Design review: a nanobody against an Actinomyces DUF3800 protein

The target is a DUF3800 domain-containing protein from Actinomyces, and the sequence used may be just one domain of it.

Target sequence: MTVMAYGDESVRRRGVPEPVYLMGAYVHDTSQADPVAALSRFQHTRKLHWRDAKPKDKVAICQVIAAHGGKHLVIAAAPLEVGVREERARQRALGMLLVLLEQDYGVTRLVLERRDRAQDDKDRAVCSVMTRSGAVSDAMVLEHAYGVAESRLWVPDQVVGAYGDALAGDRSAWSHLEARTRVERVNLS

Starting nanobody (VHH): QVQLVETGGGLVQAGGSLRLSCATSGFNLRFYIVGWYRQAPGKERELVASITGGGRTKYADSVKGRFTISRDNAKNTISLEMNSLKPDDTAVYYCNIREYFDSGDNNWGQGTQVTVSS

Folding the sequences together gives this model.
Amino acid sequence: MTVMAYGDESVRRRGVPEPVYLMGAYVHDTSQADPVAALSRFQHTRKLHWRDAKPKDKVAICQVIAAHGGKHLVIAAAPLEVGVREERARQRALGMLLVLLEQDYGVTRLVLERRDRAQDDKDRAVCSVMTRSGAVSDAMVLEHAYGVAESRLWVPDQVVGAYGDALAGDRSAWSHLEARTRVERVNLS
Amino acid sequence: QVQLVETGGGLVQAGGSLRLSCATSGFNLRFYIVGWYRQAPGKERELVASITGGGRTKYADSVKGRFTISRDNAKNTISLEMNSLKPDDTAVYYCNIREYFDSGDNNWGQGTQVTVSS
Repeated sequence: MTVMAYGDESVRRRGVPEPVYLMGAYVHDTSQADPVAALSRFQHTRKLHWRDAKPKDKVAICQVIAAHGGKHLVIAAAPLEVGVREERARQRALGMLLVLLEQDYGVTRLVLERRDRAQDDKDRAVCSVMTRSGAVSDAMVLEHAYGVAESRLWVPDQVVGAYGDALAGDRSAWSHLEARTRVERVNLS
Repeated sequence: QVQLVETGGGLVQAGGSLRLSCATSGFNLRFYIVGWYRQAPGKERELVASITGGGRTKYADSVKGRFTISRDNAKNTISLEMNSLKPDDTAVYYCNIREYFDSGDNNWGQGTQVTVSS
């Protein structure tokens, strides 16, 4: 069994109990079908974004994801107070994600949604710190891809979107993912 | 809240053994570098042993082969097995938990005295 992970982030500042930086991951077992083909009917562009989906589609999206194999993680770095840089929160969340992926899921390959070059370099620096320190093995590889070229990145976008909506008081979509999603907190205080 | 509590210090004759323990709360140890430092009177605090979330250990040269660091992530404890103790090991021993990305010392216990008599 070979597993890979696909990750994406979301930030929620308004309408939630506390501001939060969310880092999500989809752990895909390559021996099993992923949900991408079944999700394609919800896309409005060349990729699927949670924020573009209609409310009823959000529930259906999460039902599709839940009907497929795989597991999910959400790392919630909070509180994301004024003065706490988002990149610092991401650094902490990504470090924790890498440890969980390797130790608990056997994942040594993580694909993140591409940002600009400088931001992607910061992600690679986090991975380098974690491998050089021995927090994760030298087998750990972090890559970046665009959602239009790597559709499995759609999945963590929906997962963090659903979790963010749950924090904001609407659990209707999240309730379908909760049983197979591990949630962990990084305390930024 | 975050807390670190050291136990296991005391007076021991040279050649003896002690086991230090650090009970932690408010941490998931697998995401941190954890370790033991010591400080003798008039000296600077020095690293004794550390262990990463992945299990990589580091020891001061003066304690290699005599001391063993371990952790139990399920019980949130960090231990230091000290064997073949020498008078030069006399110090206050501190438990430490720090992040991989910050070089500053974030969390220290109150310390436990180890005294090795000749």

The site is mostly helical. One stretch of the target runs from Arg88 to Asp104, with charged residues at either end and hydrophobic Met96, Val99 and Leu100 between them. Another runs from Val126 to Ser133 and leads into a loop at Gly134 and Ala135. Numbering is sequential along each chain and follows no antibody scheme. All structures and outcomes here are computed, not measured, and real binding may differ.

In the starting design, CDR1 places Phe31 against the target's Met96, Val99 and Leu100, while Arg30 forms a salt bridge with target Asp104. In CDR2, Thr52 hydrogen-bonds to the backbone of target Gly134, and the Gly53 backbone to target Gln103. In CDR3, Glu99 pairs with the target's Arg88 and Arg92, and Tyr100 and Phe101 lie around its Met130. Each candidate is compared with the template, meaning the best design so far.

G54R/E99D ranks higher than the starting design. Binder Gly54 only grazes the target, whereas Arg54 reaches along its Ala135, Val136 and Ser137 and forms a salt bridge with its Glu102. The shorter Asp99 keeps the salt bridges to target Arg88 and Arg92, though it no longer rests against Arg92. Binder Ser103 gains a hydrogen bond to Arg88, and Gly53 loses its bond to target Gln103. The arginine's added contacts may explain the gain, but neither swap is tested alone. Both enter the template.

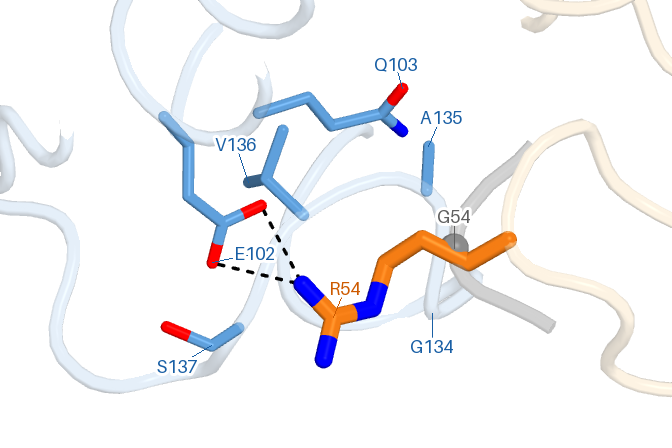
G54R beside target Glu102, Gln103 and Gly134 to Ser137, with the old residue in gray, the new one in orange and the target's residues in blue. These views use one predicted model apiece and draw its polar contacts as dashes; the text counts only contacts that most of the models share.

R30N/Y100H is strongly disfavored by the calculation, which cannot place the binder reliably. Asparagine lacks the charge that Arg30 offers target Asp104, and histidine is smaller and more polar than the tyrosine covering target Met130, Ser133 and Ala135. Either loss could be responsible, and the template is unchanged.

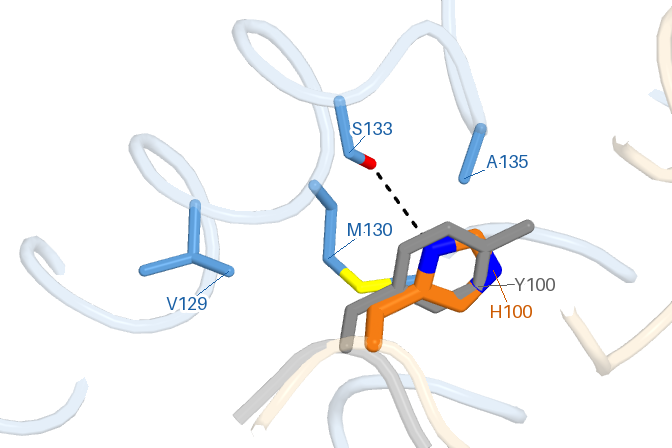
Y100H with target Val129, Met130, Ser133 and Ala135.

F31L/R54F ranks far lower, also without a dependable binding mode. Leucine offers less surface than Phe31 to the target's Met96, Val99 and Leu100, and phenylalanine cannot replace the salt bridge from Arg54 to target Glu102. With no trustworthy structure these remain inferences, and both swaps are dropped.

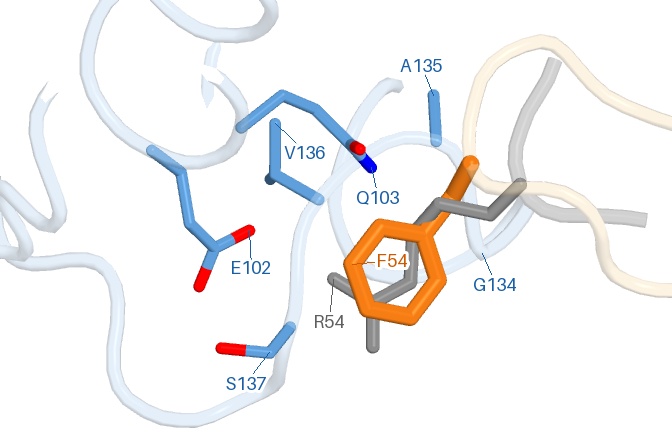
R54F with target Glu102, Gln103 and Gly134 to Ser137.

R30Y/F31W is predicted to be highly deleterious, and the model finds no convincing arrangement of the complex. Tyrosine removes the charge pairing with target Asp104, while tryptophan may be too bulky for the hydrophobic patch that Phe31 occupies. Their effects cannot be separated, and the template keeps Arg30 and Phe31.

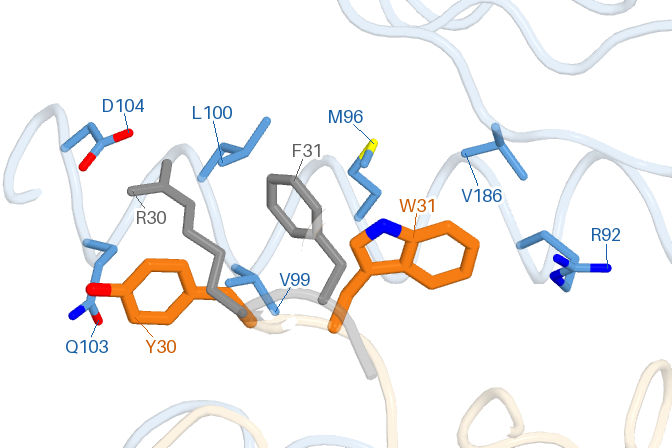
R30Y/F31W near target Met96, Val99, Leu100, Gln103 and Asp104.

T52S is expected to help. In the current template, Thr52 only brushes the target's Ser133 and Gly134, having lost its original hydrogen bond. Ser52 sits against Gly134 and bonds to its backbone. Binder Arg54 also closes in on Gly134 and forms a backbone-to-backbone hydrogen bond, although binder Ser103 loses its bond to target Arg88. Removing threonine's methyl group while keeping the hydroxyl probably lets CDR2 settle closer to the target loop. As the only swap, Ser52 earns the credit and is carried forward.

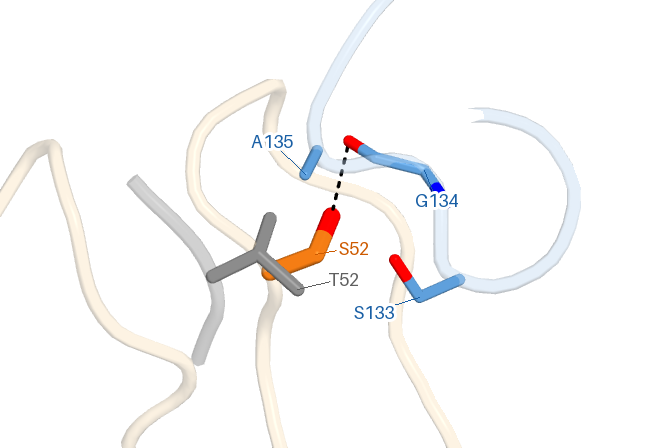
T52S beside target Ser133, Gly134 and Ala135.

G53S/R54G is favored by the calculation. Where Gly53 makes only glancing contact, Ser53 nestles against the target's Val99 and Ala135, and its backbone hydrogen-bonds to target Gln103. Returning position 54 to glycine gives up the Glu102 salt bridge and the arginine's packing, but the backbone now bonds to target Ala135 as well as Gly134. Ser52 keeps its hydrogen bond while fitting less snugly against Gly134. A close backbone fit appears to be worth more here than a long side chain's reach. The pair joins the template, with the credit undivided.

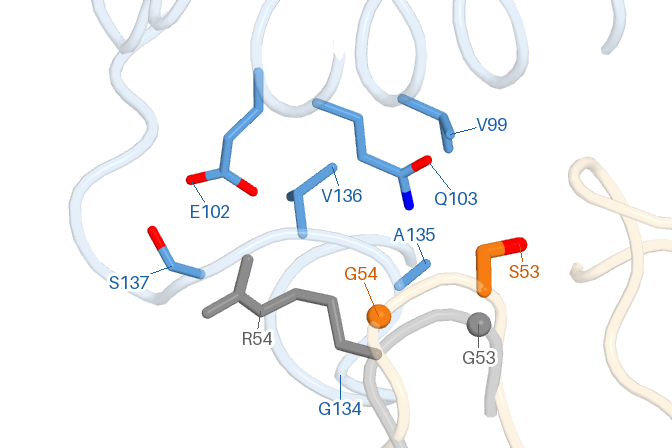
G53S/R54G with target Val99, Glu102, Gln103 and Gly134 to Ser137.

Y32A/G54R ranks much lower. Binder Tyr32 has only slight contact with target Arg92, and alanine makes no lasting contact. Arg54 recovers the Glu102 salt bridge, and the Phe101 backbone gains a bond to target Arg88. However, position 54 loses its backbone bonds to the target loop, and Ser53 loses its hold on target Val99, Gln103 and Ala135. Arginine was part of a gain when its neighbor was Gly53, so it may be competing with the fit that Ser53 makes. Removing Tyr32 could also unsettle CDR1. Neither swap is kept.

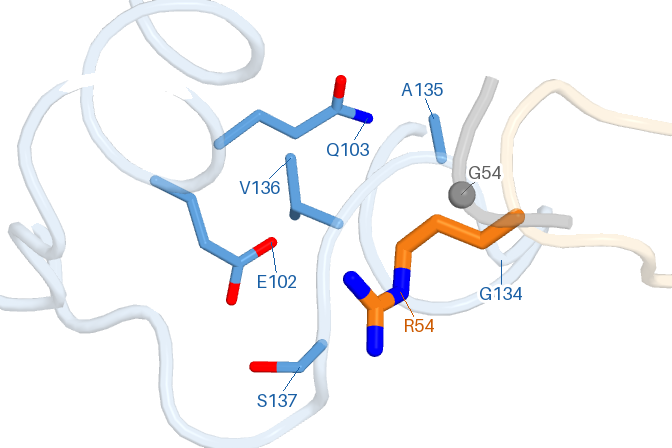
G54R with target Glu102, Gln103 and Gly134 to Ser137.

R30F/S103F is expected to hurt considerably, and the binder shifts on the target. Arg30 sits near the like-charged target Arg182, but it bonds to target Gln103 and pairs with Asp104. Phe30 gives these up and moves onto target Met96 and Val99. Phe31 leaves Val99 and Leu100 for target Arg92 and Val186, and Ser53 also loses Val99. Binder position 103 stays off the target with either residue. The new ring at 30 plausibly displaces Phe31 from its patch, though that swap is not isolated. The template stands.

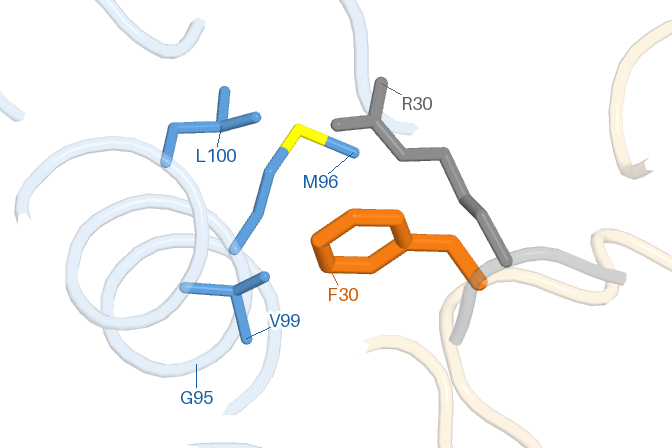
R30F near target Gly95, Met96, Val99 and Leu100, with the old binder laid onto the new pose.

L29I/I33L is predicted to be neutral. Neither CDR1 position holds a contact with the target before or after, and each swap exchanges one hydrophobic isomer for another. Elsewhere, binder Asp105 gains a salt bridge to target Arg92 and Phe101 loses contact with target Met130, with no evident net effect. The swaps are not adopted.

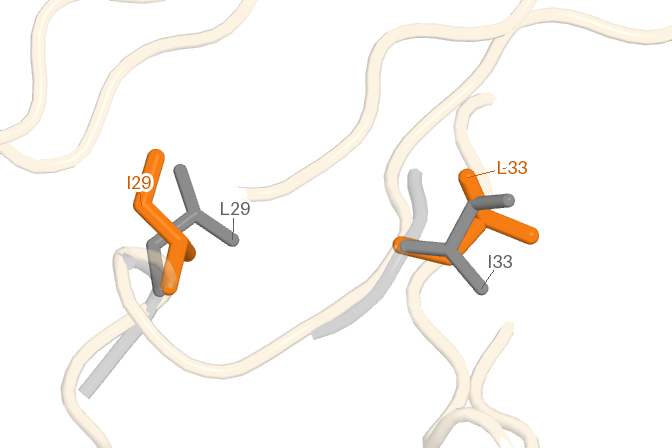
L29I/I33L, with no target residue near enough to be drawn.

S53K on its own is heavily disfavored by the calculation, leaving no credible docked structure. Ser53 fits against the target's Val99 and Ala135, a spot that probably has no room for a long, charged lysine. Forcing one in could also disturb the neighboring backbone hydrogen bonds. Serine stays.

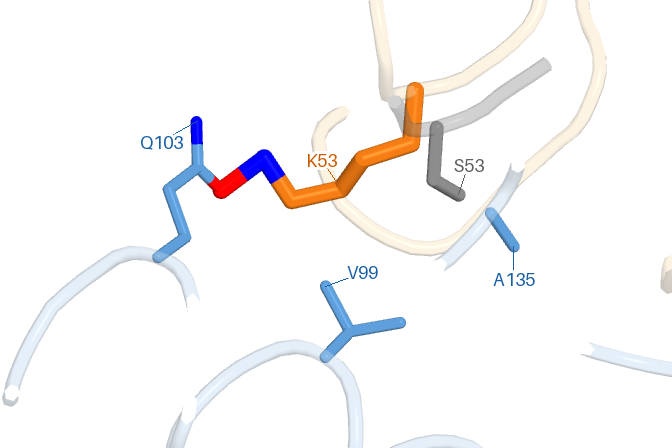
S53K with target Val99, Gln103 and Ala135.

R98S/S103P ranks about level with the template. Neither CDR3 position engages the target consistently with the old or the new residue, which probably explains why losing a charge and adding a proline matter so little. Neither is carried forward.

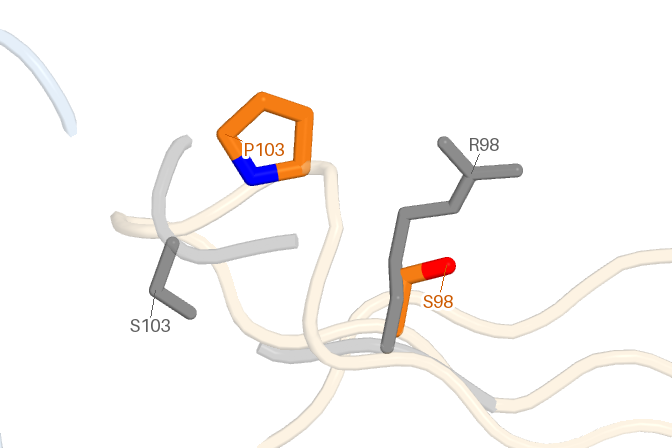
R98S/S103P, with the old binder laid onto the new pose and no target residue close enough to draw.

Y32L/G54L is predicted to be strongly deleterious. Leu32 loses the tyrosine's light touch on target Arg92. Leu54 lies along target Gly134 to Ser137 and keeps the backbone bond to Gly134, but not the one to Ala135. Binder Arg56 gains a salt bridge to target Asp138 while leaving Ser133, and Ser52 draws closer to Gly134. Ser53 again loses target Val99 and Gln103, suggesting that a large side chain at 54 pulls its neighbor out of place, although the swap at 32 may contribute. Both are discarded.

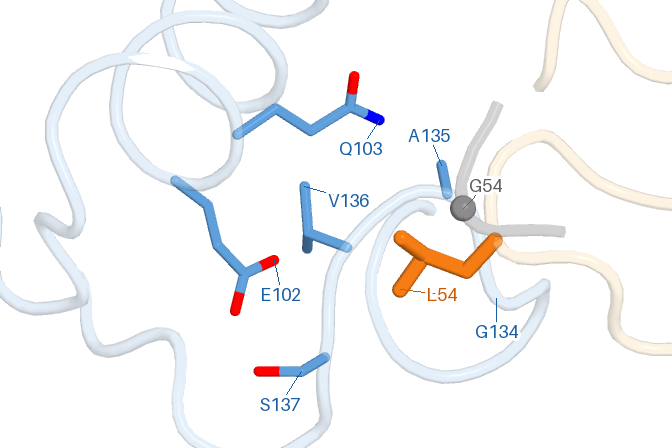
G54L with target Glu102, Gln103 and Gly134 to Ser137.

L29I/S103P makes no appreciable difference to the ranking. Both binder positions remain clear of the target and seem to tolerate these swaps, so the template stays as it is.

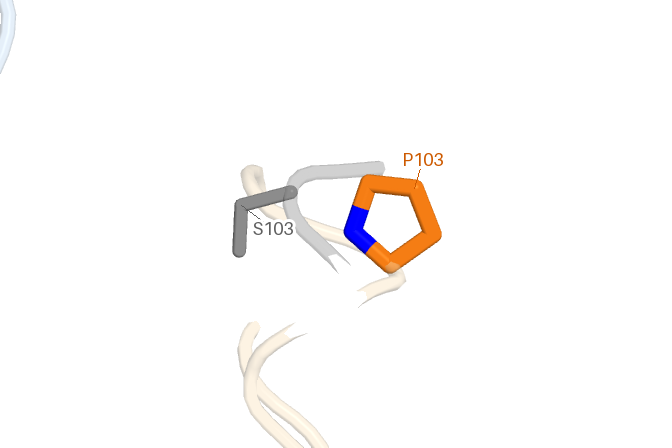
S103P, with the old binder laid onto the new pose and no target residue within drawing range.

With L29I/G55L, the predicted effect is neutral. Position 29 is still out of contact, and Leu55 merely skims target Gly134, as glycine does. Unlike its neighbor 54, position 55 takes a leucine at no apparent cost, perhaps because the side chain points away from the target. Neither swap is retained.

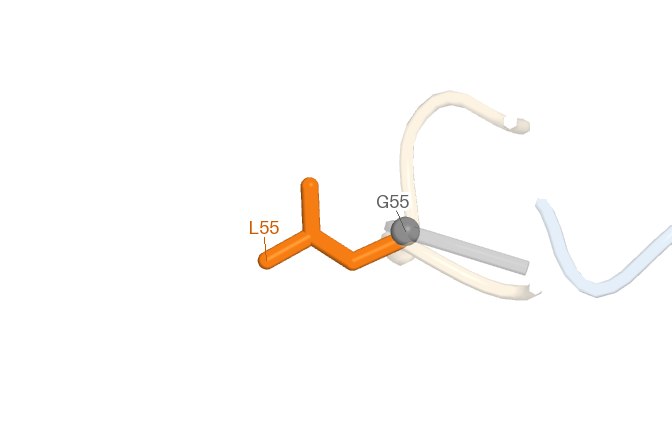
G55L, with no target residue close enough to show.

F31I/G54R ranks far below the template. Ile31 touches only target Met96, giving up the Val99 and Leu100 that the phenyl ring also covers. Arg54 lies along the target loop, this time without the Glu102 salt bridge, and the backbone bonds made by Gly54 are gone. Ser53 gains a hydrogen bond to the backbone of target Ala135 but loses its packing and its bond to Gln103. New contacts from binder Asn28 to target Met96 and from binder Asp105 to target Arg92 do not compensate. Either swap could account for the drop, and both are rejected.

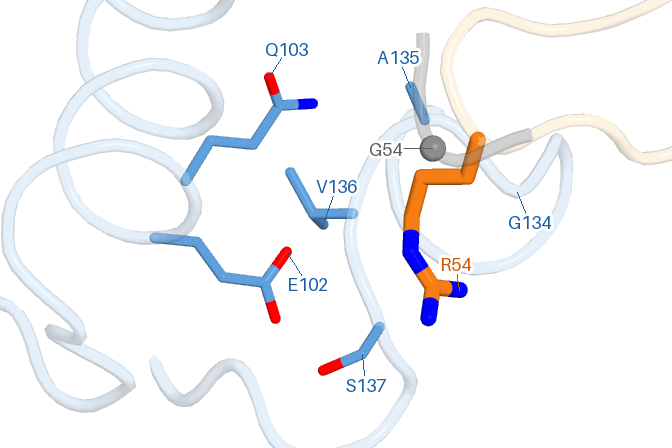
G54R alongside target Glu102, Gln103 and Gly134 to Ser137.

I33L/S103P is neither favored nor disfavored by the calculation. These binder positions have no persistent contact with the target in either form, and the template is unchanged.

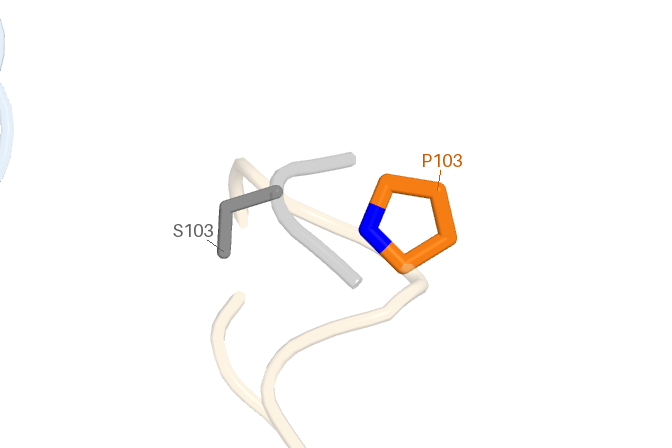
S103P, with the old binder laid onto the new pose and no target residue near enough to appear.

S103P alone is also predicted to be neutral. Neither serine nor proline at this binder position holds on to the target, and CDR3 appears to accept the stiffer backbone without gaining from it. The template keeps serine.

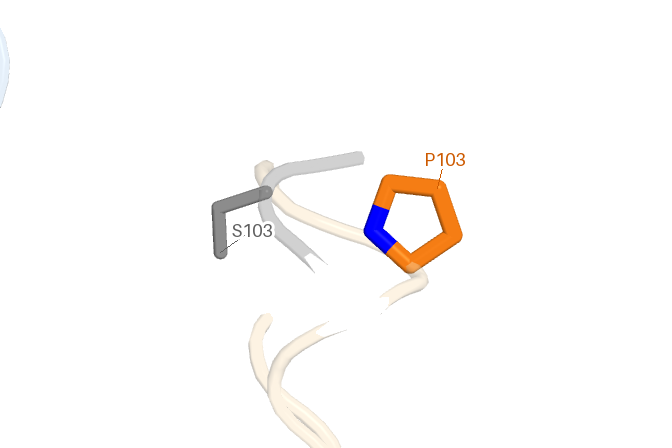
S103P, shown with the old binder laid onto the new pose and no target residue in range.

N28A/S53V is expected to hurt substantially. Binder position 28 barely reaches target Glu184 with either residue. Val53 still rests against target Val99 and Ala135, but its backbone bond to Gln103 is lost, as are the bonds from Ser52 and Gly54 to the target loop. The branched valine probably holds CDR2 too far out, which would agree with the lysine result, though N28A is not tested alone. The pair is not kept.

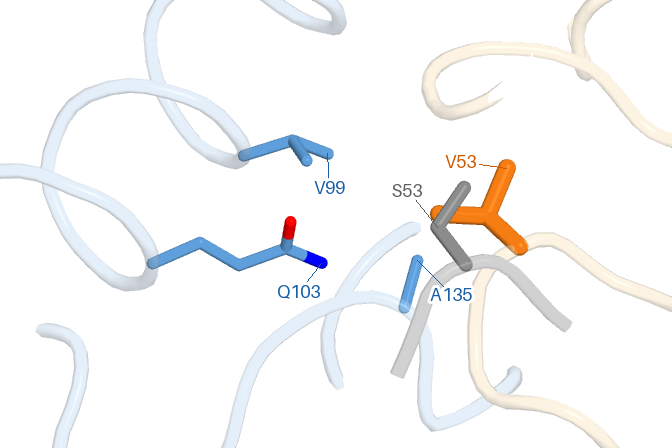
S53V with target Val99, Gln103 and Ala135.

The best design overall is the template formed by G53S/R54G. It differs from the start by T52S/G53S/E99D, with position 54 back at glycine. It ranks far higher than the starting design, and its interface is predicted with confidence.

Final sequence: QVQLVETGGGLVQAGGSLRLSCATSGFNLRFYIVGWYRQAPGKERELVASISSGGRTKYADSVKGRFTISRDNAKNTISLEMNSLKPDDTAVYYCNIRDYFDSGDNNWGQGTQVTVSS

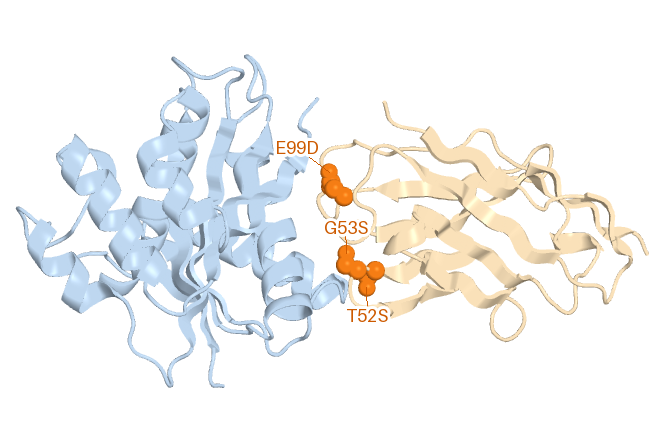
The whole final complex, with the target in pale blue, the binder in pale orange and the side chains that differ from the start as orange spheres.

The predictions favor a compact CDR2 that meets the target's Gly134 and Ala135 backbone closely. That means a small hydroxyl side chain at binder position 52, serine at 53 against target Val99 and Ala135, and glycine at 54, with Arg56 bonding to the backbone of target Arg132. In CDR1, they favor phenylalanine at 31 on the target's Met96, Val99 and Leu100, and arginine at 30 for its Gln103 and Asp104, although swaps at these positions were always paired with others. In CDR3, the favored design has acidic Asp99 facing target Arg88 and Arg92, and Asp105 also pairing with Arg88. Aromatic Tyr100 covers target Met130, Ser133 and Ala135, while Phe101, never varied, spans both helical stretches.

The calculation argues against longer or branched side chains at binder position 53, against large ones at 54 once Ser53 is present, and against giving up Arg30, Phe31 or Tyr100. Tyr32 also deserves caution, since both candidates that replaced it fell sharply, albeit alongside swaps at 54. The swaps tried at 29, 33, 55 and 98, and proline at 103, are predicted to change little. Added side-chain contact is not expected to help when it costs CDR2 its close, hydrogen-bonded fit to the target.